The target is a DUF4406 domain-containing protein from Eubacteriales, and the sequence shown may be just one domain of it.

Target sequence: MRVYIAGKITGDPAYKEKFRDAEEALAAIGHETINPACLSLPASCTWHDYMAITLKMLELAEVVCLLPEWKESPGACVEYGYAVAKGKEVVHARHILPEYALNAEAAACPPP

Starting design, a 77-residue minibinder: SDEEFEELIKQFKEFLEARQEAAEKGIELSEEMEALRDRVGKYLAKVILDSSLLDEDEMDAYIDELNAAIEKLKAAQ

The two are predicted to dock like this:
């Protein structure tokens, strides 16, 4: 299925890596991914400009995968509200990607 | 207007910041606060994709609701 990845970007210096990790995990279980972290727009573009593009990207998806800190992101919250209103399937990365949850714990703890 | 829409976005961001701050302090967030986040998010998405859906009375109502929620969240801390 086509899966849009929604999560915190502004204020998270590791956001590109987090979105890439989720993208790779979703692809590994057979999904096609739509990753908004790949957008590169001029600095003069507003939050509204970014959101107009990412909402169109979201429209192409059948599923929205929410990264753990999505509630901190105004963009992800807008995308969530839209996805629910459009009847898209909404999933949480920690619930559907066990290796993602294990990877997050591994990052917090040193390996044995 | 464009100015009111920008104000709605600003208040939504402030609400989310206040909500996150309360959650980090262990304050339990009400179902009403979660529903407000979802309703405003949905409205913002609809207007961003189709500006003809902009309704100034509805925007003003959401701005008022967000301001009240921000005050409640700050008072609970």

The site is a helical surface. Target W47, M51, L55, P74, C77, V78 and Y82 make it largely nonpolar, while K56, E59, K71 and E72 add charge. The binder meets it with helices 1 and 2, and every swap refers to a binder residue. All structures and effects on binding are a prediction model's plausible guesses, not measurements.

## Variant 1: D38T+A45M

On helix 2, binder D38 touches target Y80, and binder A45 sits against target L55 and Y82. The variant comes out far behind the starting design in the prediction. It cannot be placed reliably, perhaps because methionine overfills the space that alanine occupies.

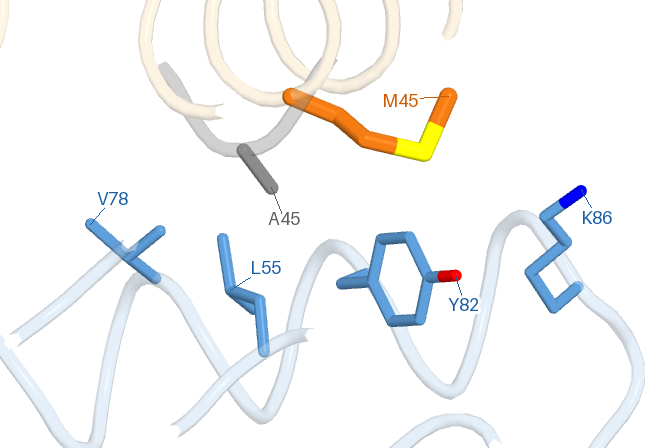
A45M with target L55, V78, Y82 and K86; the old side chain is gray, the new one orange and target residues blue. Each close-up shows one of several predicted models, with close polar atoms joined by dashes; the text counts only contacts that most of the models share.

## Variant 2: K13F+E34R+K42E+A45G

Binder K13 touches target W47 and P74, and binder E34 forms a salt bridge with target K71. Binder K42 meets target G81 and A85, while binder A45 meets target L55 and Y82. The modelled interaction gets much weaker. Phenylalanine keeps lysine's partners, but arginine loses the bridge, glutamate retains only target A85, and glycine just grazes the surface. Losing alanine's methyl group may leave a gap.

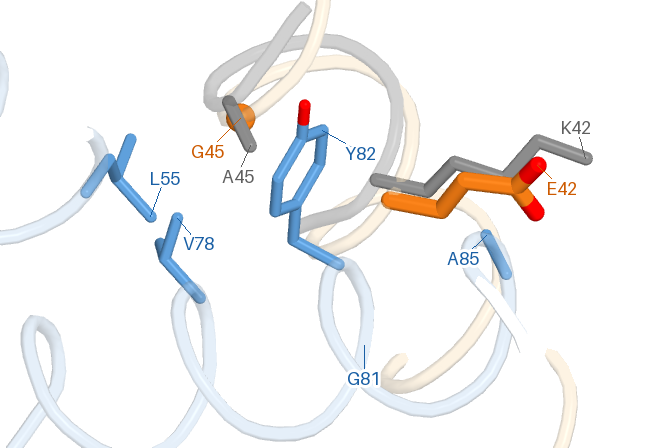
K42E and A45G with target L55, G81, Y82 and A85.

## Variant 3: E4R+I9V

On helix 1, binder E4 has no lasting target contact, and binder I9 leans on target W47. The pair is predicted to boost binding and is carried forward as the best design so far. Arginine stays free, and valine still meets target W47, which gains binder I48 as a partner and loses binder K13. The smaller valine may let the helices settle around the tryptophan, though either swap could be responsible.

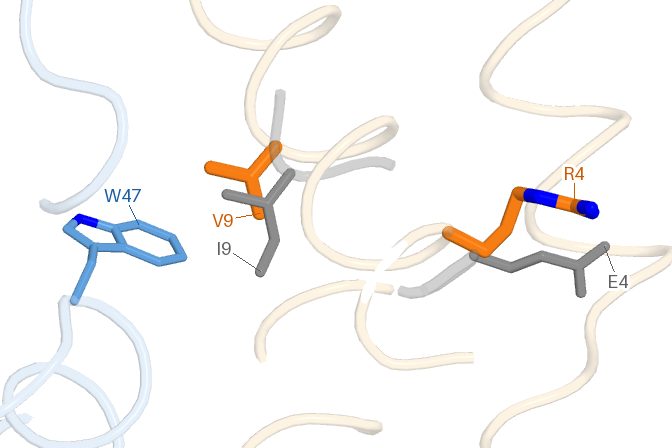
I9V and E4R with target W47.

## Variant 4: F5K+R19I+G41Y+A45V

Binder F5 touches target H48, and binder R19 lies near the similarly charged target K71. Binder G41 skims target C77, V78 and G81, and binder A45 contacts target L55 and Y82. These swaps are expected to reduce affinity greatly. No dependable arrangement emerges, possibly because tyrosine and valine hold helix 2 off the surface.

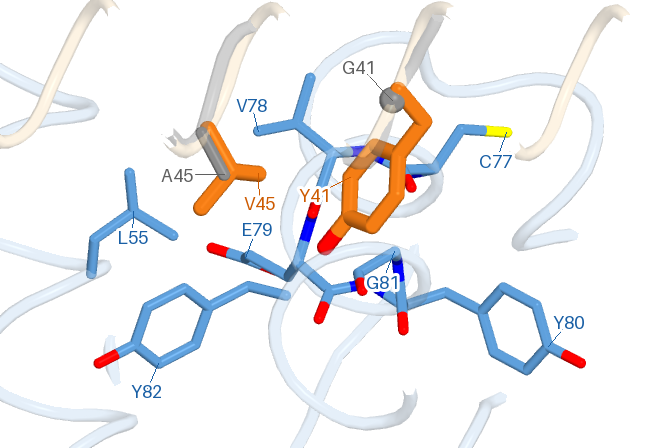
G41Y and A45V laid onto the earlier design's pose, with target L55, C77, V78, G81 and Y82.

## Variant 5: F5R+L16K

Binder F5 rests on target H48, and binder L16 covers target P74 and C77. The prediction puts this variant far behind. The binder docks differently: arginine meets target L97, salt-bridges to E99 and hydrogen-bonds to Y100, while lysine hydrogen-bonds to the target G30 backbone. Charged replacements probably suit the original, largely nonpolar surface poorly.

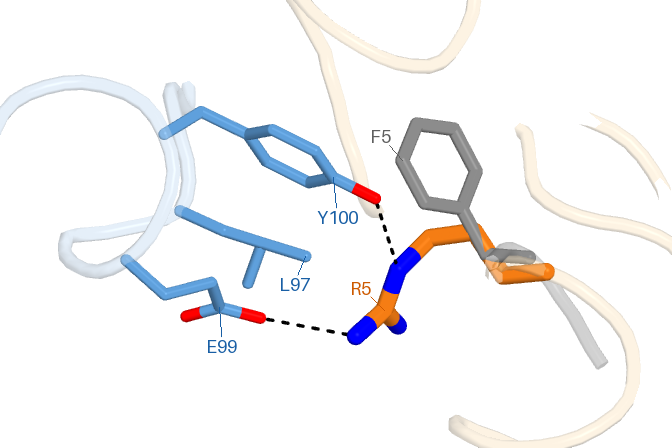
F5R with target L97, E99 and Y100, the old binder laid onto the new pose.

## Variant 6: R37D+K42P

Binder R37 touches target C77 and, despite their shared charge, target K71. Binder K42 lies over target G81 and A85. The swaps are predicted to diminish binding sharply. Aspartate scarcely reaches target C77, and proline keeps only target G81. The bridge to target K71 and the contact with target Y80 also disappear. Proline likely distorts helix 2, compounding aspartate's short reach.

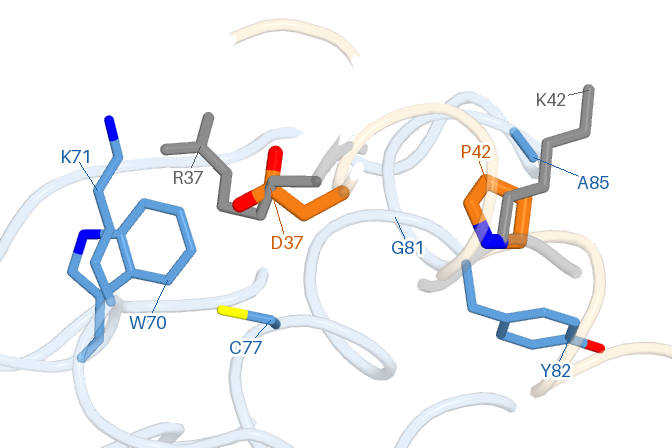
K42P and R37D with target K71, C77, G81 and A85.

## Variant 7: R37E+I48K

Binder R37 meets target K71 and C77, while binder I48 nestles among target W47, H48, M51, A52 and L55. The modelled interaction becomes far weaker. The binder has no convincing placement, and burying lysine's charge among mostly nonpolar neighbours is a likely cause.

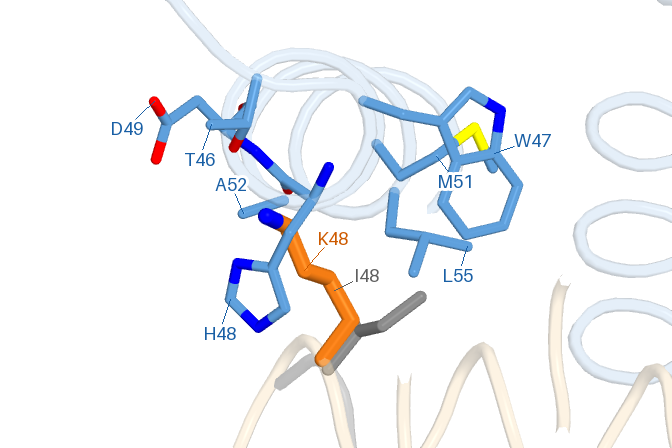
I48K laid onto the earlier design's pose, with target W47, H48, M51, A52 and L55.

## Variant 8: Q20E+L49Q

Binder Q20 contacts target E72, and binder L49 lies against target L55, K56 and Y82. This pair falls far behind in the prediction. The binder shifts, with glutamate touching target K71 and the new glutamine only brushing target A52, L55 and K56. Binder F12 and L16 leave target P74. Leucine's nonpolar bulk may help anchor helix 2.

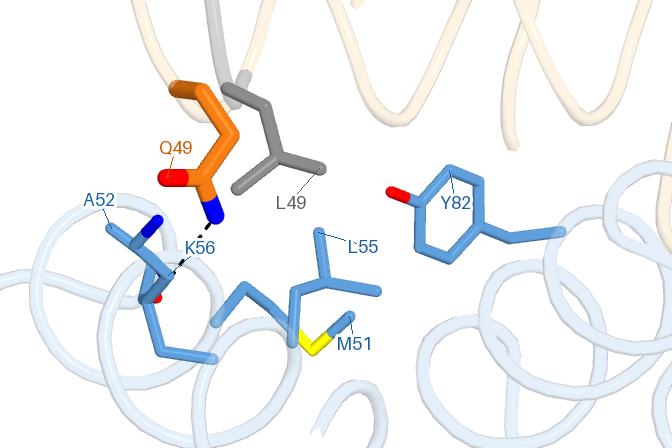
L49Q with target A52, L55, K56 and Y82.

## Variant 9: L16V+R37D+L44F+I48L

Binder L16 and R37 share target C77, binder L44 touches target V78, and binder I48 fills the patch around target M51. A large reduction in affinity is expected. The complex is too uncertain for its contacts to explain this, but the nonpolar swaps all alter shape and could spoil a close fit, as could losing arginine.

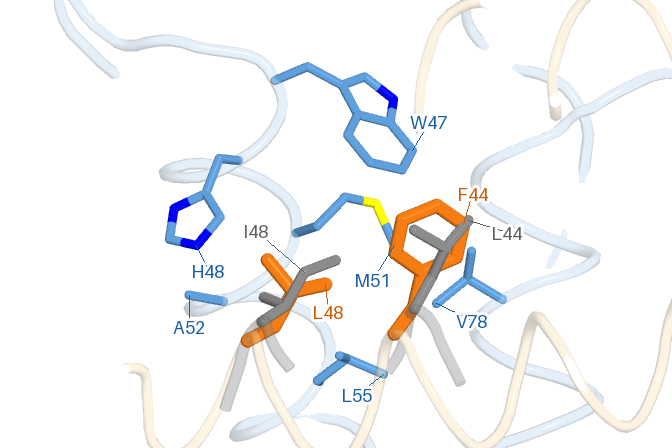
I48L and L44F with target W47, M51, L55 and V78.

## Variant 10: E34K+R37Y

Binder E34 pairs with target K71, and binder R37 contacts target K71 and C77. Together the swaps are predicted to diminish binding severely. No trustworthy docking results. Lysine may turn attraction into repulsion, and a rigid tyrosine may not fit where flexible arginine does.

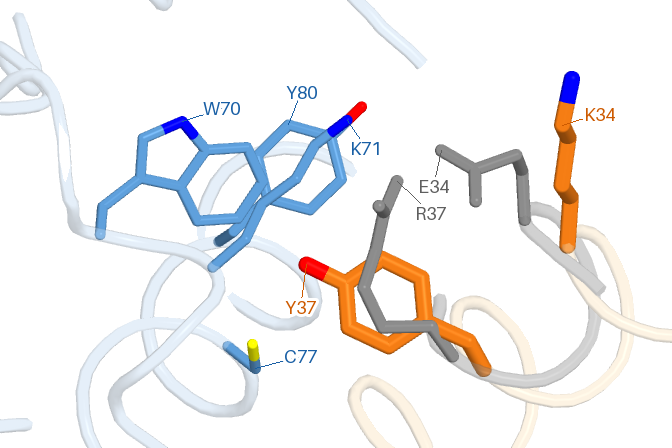
R37Y and E34K with target W70, K71, C77 and Y80.

## Variant 11: K10Q+K42M

Binder K10 has no regular target partner, while binder K42 touches target G81 and A85. The variant comes out about level in the prediction and is not kept. Glutamine stays free and methionine keeps both contacts, suggesting that binder position 42 does not need a positive charge.

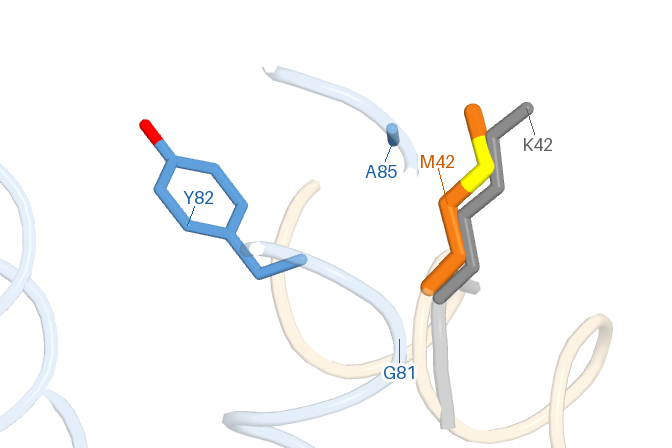
K42M with target G81, Y82 and A85.

## Variant 12: R19M+K42E+S51N+K72R

Binder R19 is near target K71, and binder K42 meets target G81 and A85. Binder S51, in a loop, and K72, on helix 3, lack stable target contacts. The modelled interaction gets weaker. Of the new residues, only glutamate engages, bridging to target K86. The binder shifts and its F12 and L16 leave target P74, so the new bridge may come at the expense of packing.

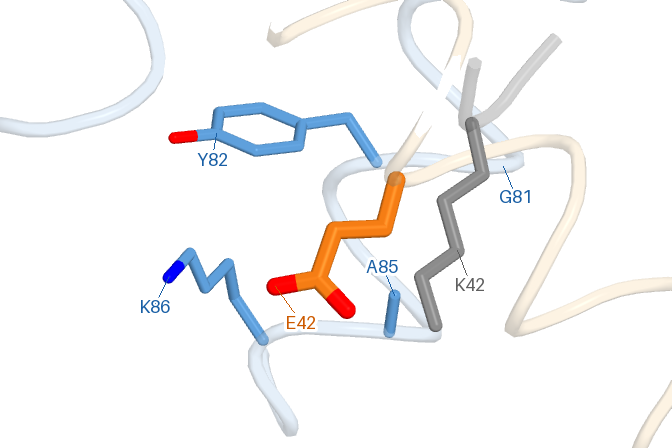
K42E with target G81, Y82, A85 and K86.

## Variant 13: F5N+R37A

Binder F5 lies on target H48, and binder R37 on target K71 and C77. Shortening both is expected to reduce affinity. Asparagine hardly reaches target H48, and alanine has no lasting partner. A new hydrogen bond from binder R19 to the target K71 backbone apparently cannot compensate.

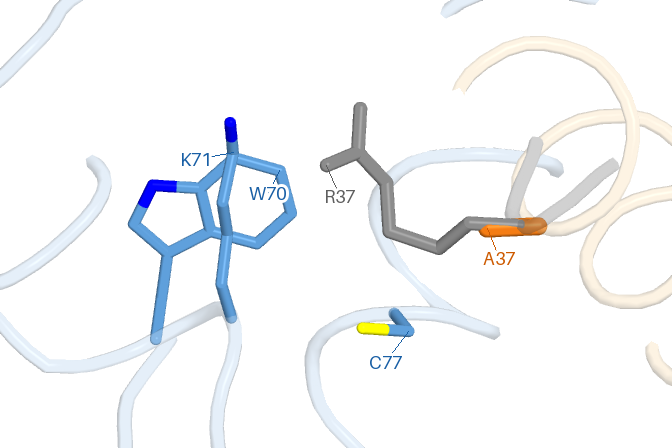
R37A with target W70, K71 and C77.

## Variant 14: A23E+K42A+L44I+K72R

Binder A23 and K72 make no consistent target contact. Binder K42 touches target G81 and A85, and binder L44 touches target V78. The variant comes out ahead in the prediction, and all four swaps join the best design so far. Alanine keeps target G81, isoleucine keeps target V78, and the other two remain free. Binder F12 moves from target P74 to V78, binder I48 leaves target W47, and binder E34 loses its salt bridge. A better fit around target V78 may outweigh those losses, but no swap is isolated.

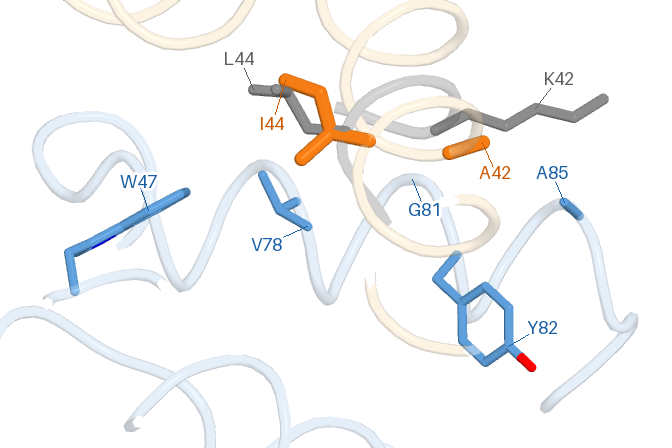
K42A and L44I with target W47, V78, G81 and A85.

## Variant 15: K13Y+L16M+G41T+L49H

Binder K13 now touches target W47 and P74, while binder L16 covers target P74 and C77. Binder G41 skims target C77, V78 and G81, and binder L49 meets target L55, K56, E59 and Y82. The prediction leaves this variant far behind. Its position is unresolved; threonine may crowd the surface, and histidine may be too polar to replace leucine.

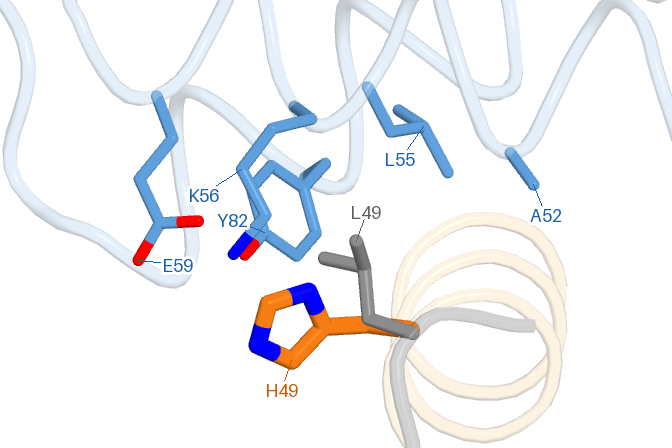
L49H with target L55, K56, E59 and Y82.

## Variant 16: F12V+K13E+R37V+A45F

Binder F12 covers target C77 and V78, and binder K13 meets target W47 and P74. Binder R37 now touches target W70 and C77, while binder A45 faces target L55 and Y82. The modelled interaction weakens greatly. No reliable complex forms in the model. Phenylalanine is probably too large for alanine's place, while the valines may give up useful contact.

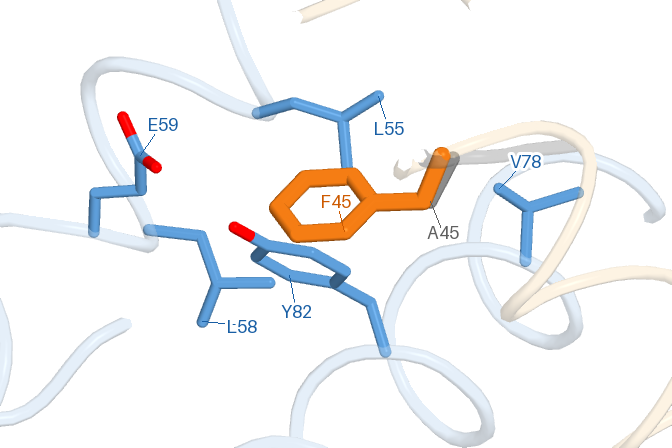
A45F laid onto the earlier design's pose, with target L55, L58, E59, V78 and Y82.

## Variant 17: F12W+L16V+G41M+K46I

Binder F12 and L16 together cover target P74, C77 and V78. Binder G41 lightly contacts target C77, V78 and G81, and binder K46 touches target Y82. The set is predicted to diminish binding substantially. Tryptophan keeps phenylalanine's partners and hydrogen-bonds to the target P74 backbone, and methionine reaches target C77, Y80 and G81. However, binder V16 and R37 lose target C77, binder D38 loses target Y80, and binder I46 disengages. The added bulk may push its neighbours off the target.

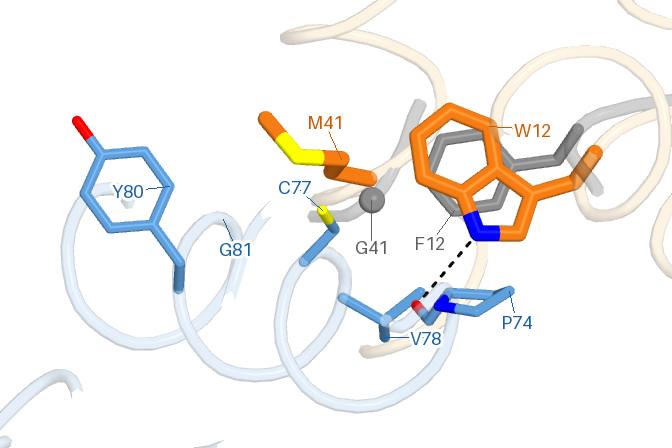
F12W and G41M with target P74, C77, V78, Y80 and G81.

## The resulting design

Variant 14 is the best overall. It carries E4R+I9V+A23E+K42A+L44I+K72R, which together are expected to enhance affinity over the start.

Final sequence: SDERFEELVKQFKEFLEARQEAEEKGIELSEEMEALRDRVGAYIAKVILDSSLLDEDEMDAYIDELNAAIERLKAAQ

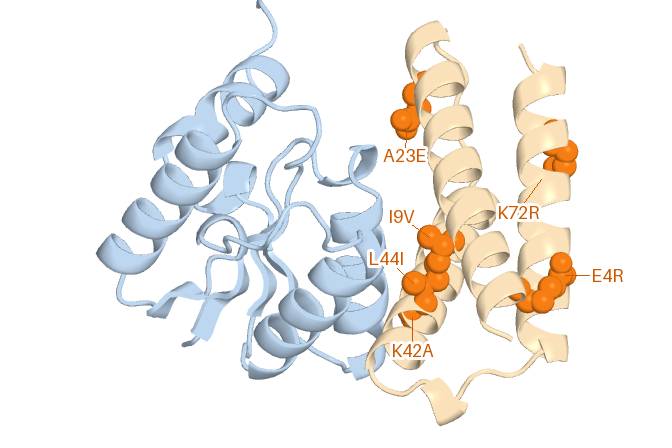
The final complex, with the target pale blue, the binder pale orange and side chains that differ from the start as orange spheres.

## What this target wants

The predictions favor a closely fitted, mostly nonpolar face on two helices, though preferences at single positions are inferred from grouped swaps. On helix 1, they favor aromatic F5 against target H48, compact V9 against target W47, and F12 and L16 across target P74, C77 and V78.

On helix 2, they favor small residues where the binder passes close to the target: glycine at 41 and alanine at 45. Branched nonpolar side chains supply the packing, with binder I44 on target V78, and binder I48 and L49 around target L55. Binder position 42 accepts lysine, methionine or alanine. Binder R37 is worth keeping despite nearby target K71, since every variant replacing it comes out behind in the prediction, whereas the salt bridge to that lysine appears dispensable.

The predictions argue against bulk at binder positions 41 and 45, charged or polar replacements at 5, 16, 48 and 49, and proline or glutamate at 42. They also favor keeping existing packing over trading it for a new hydrogen bond or salt bridge.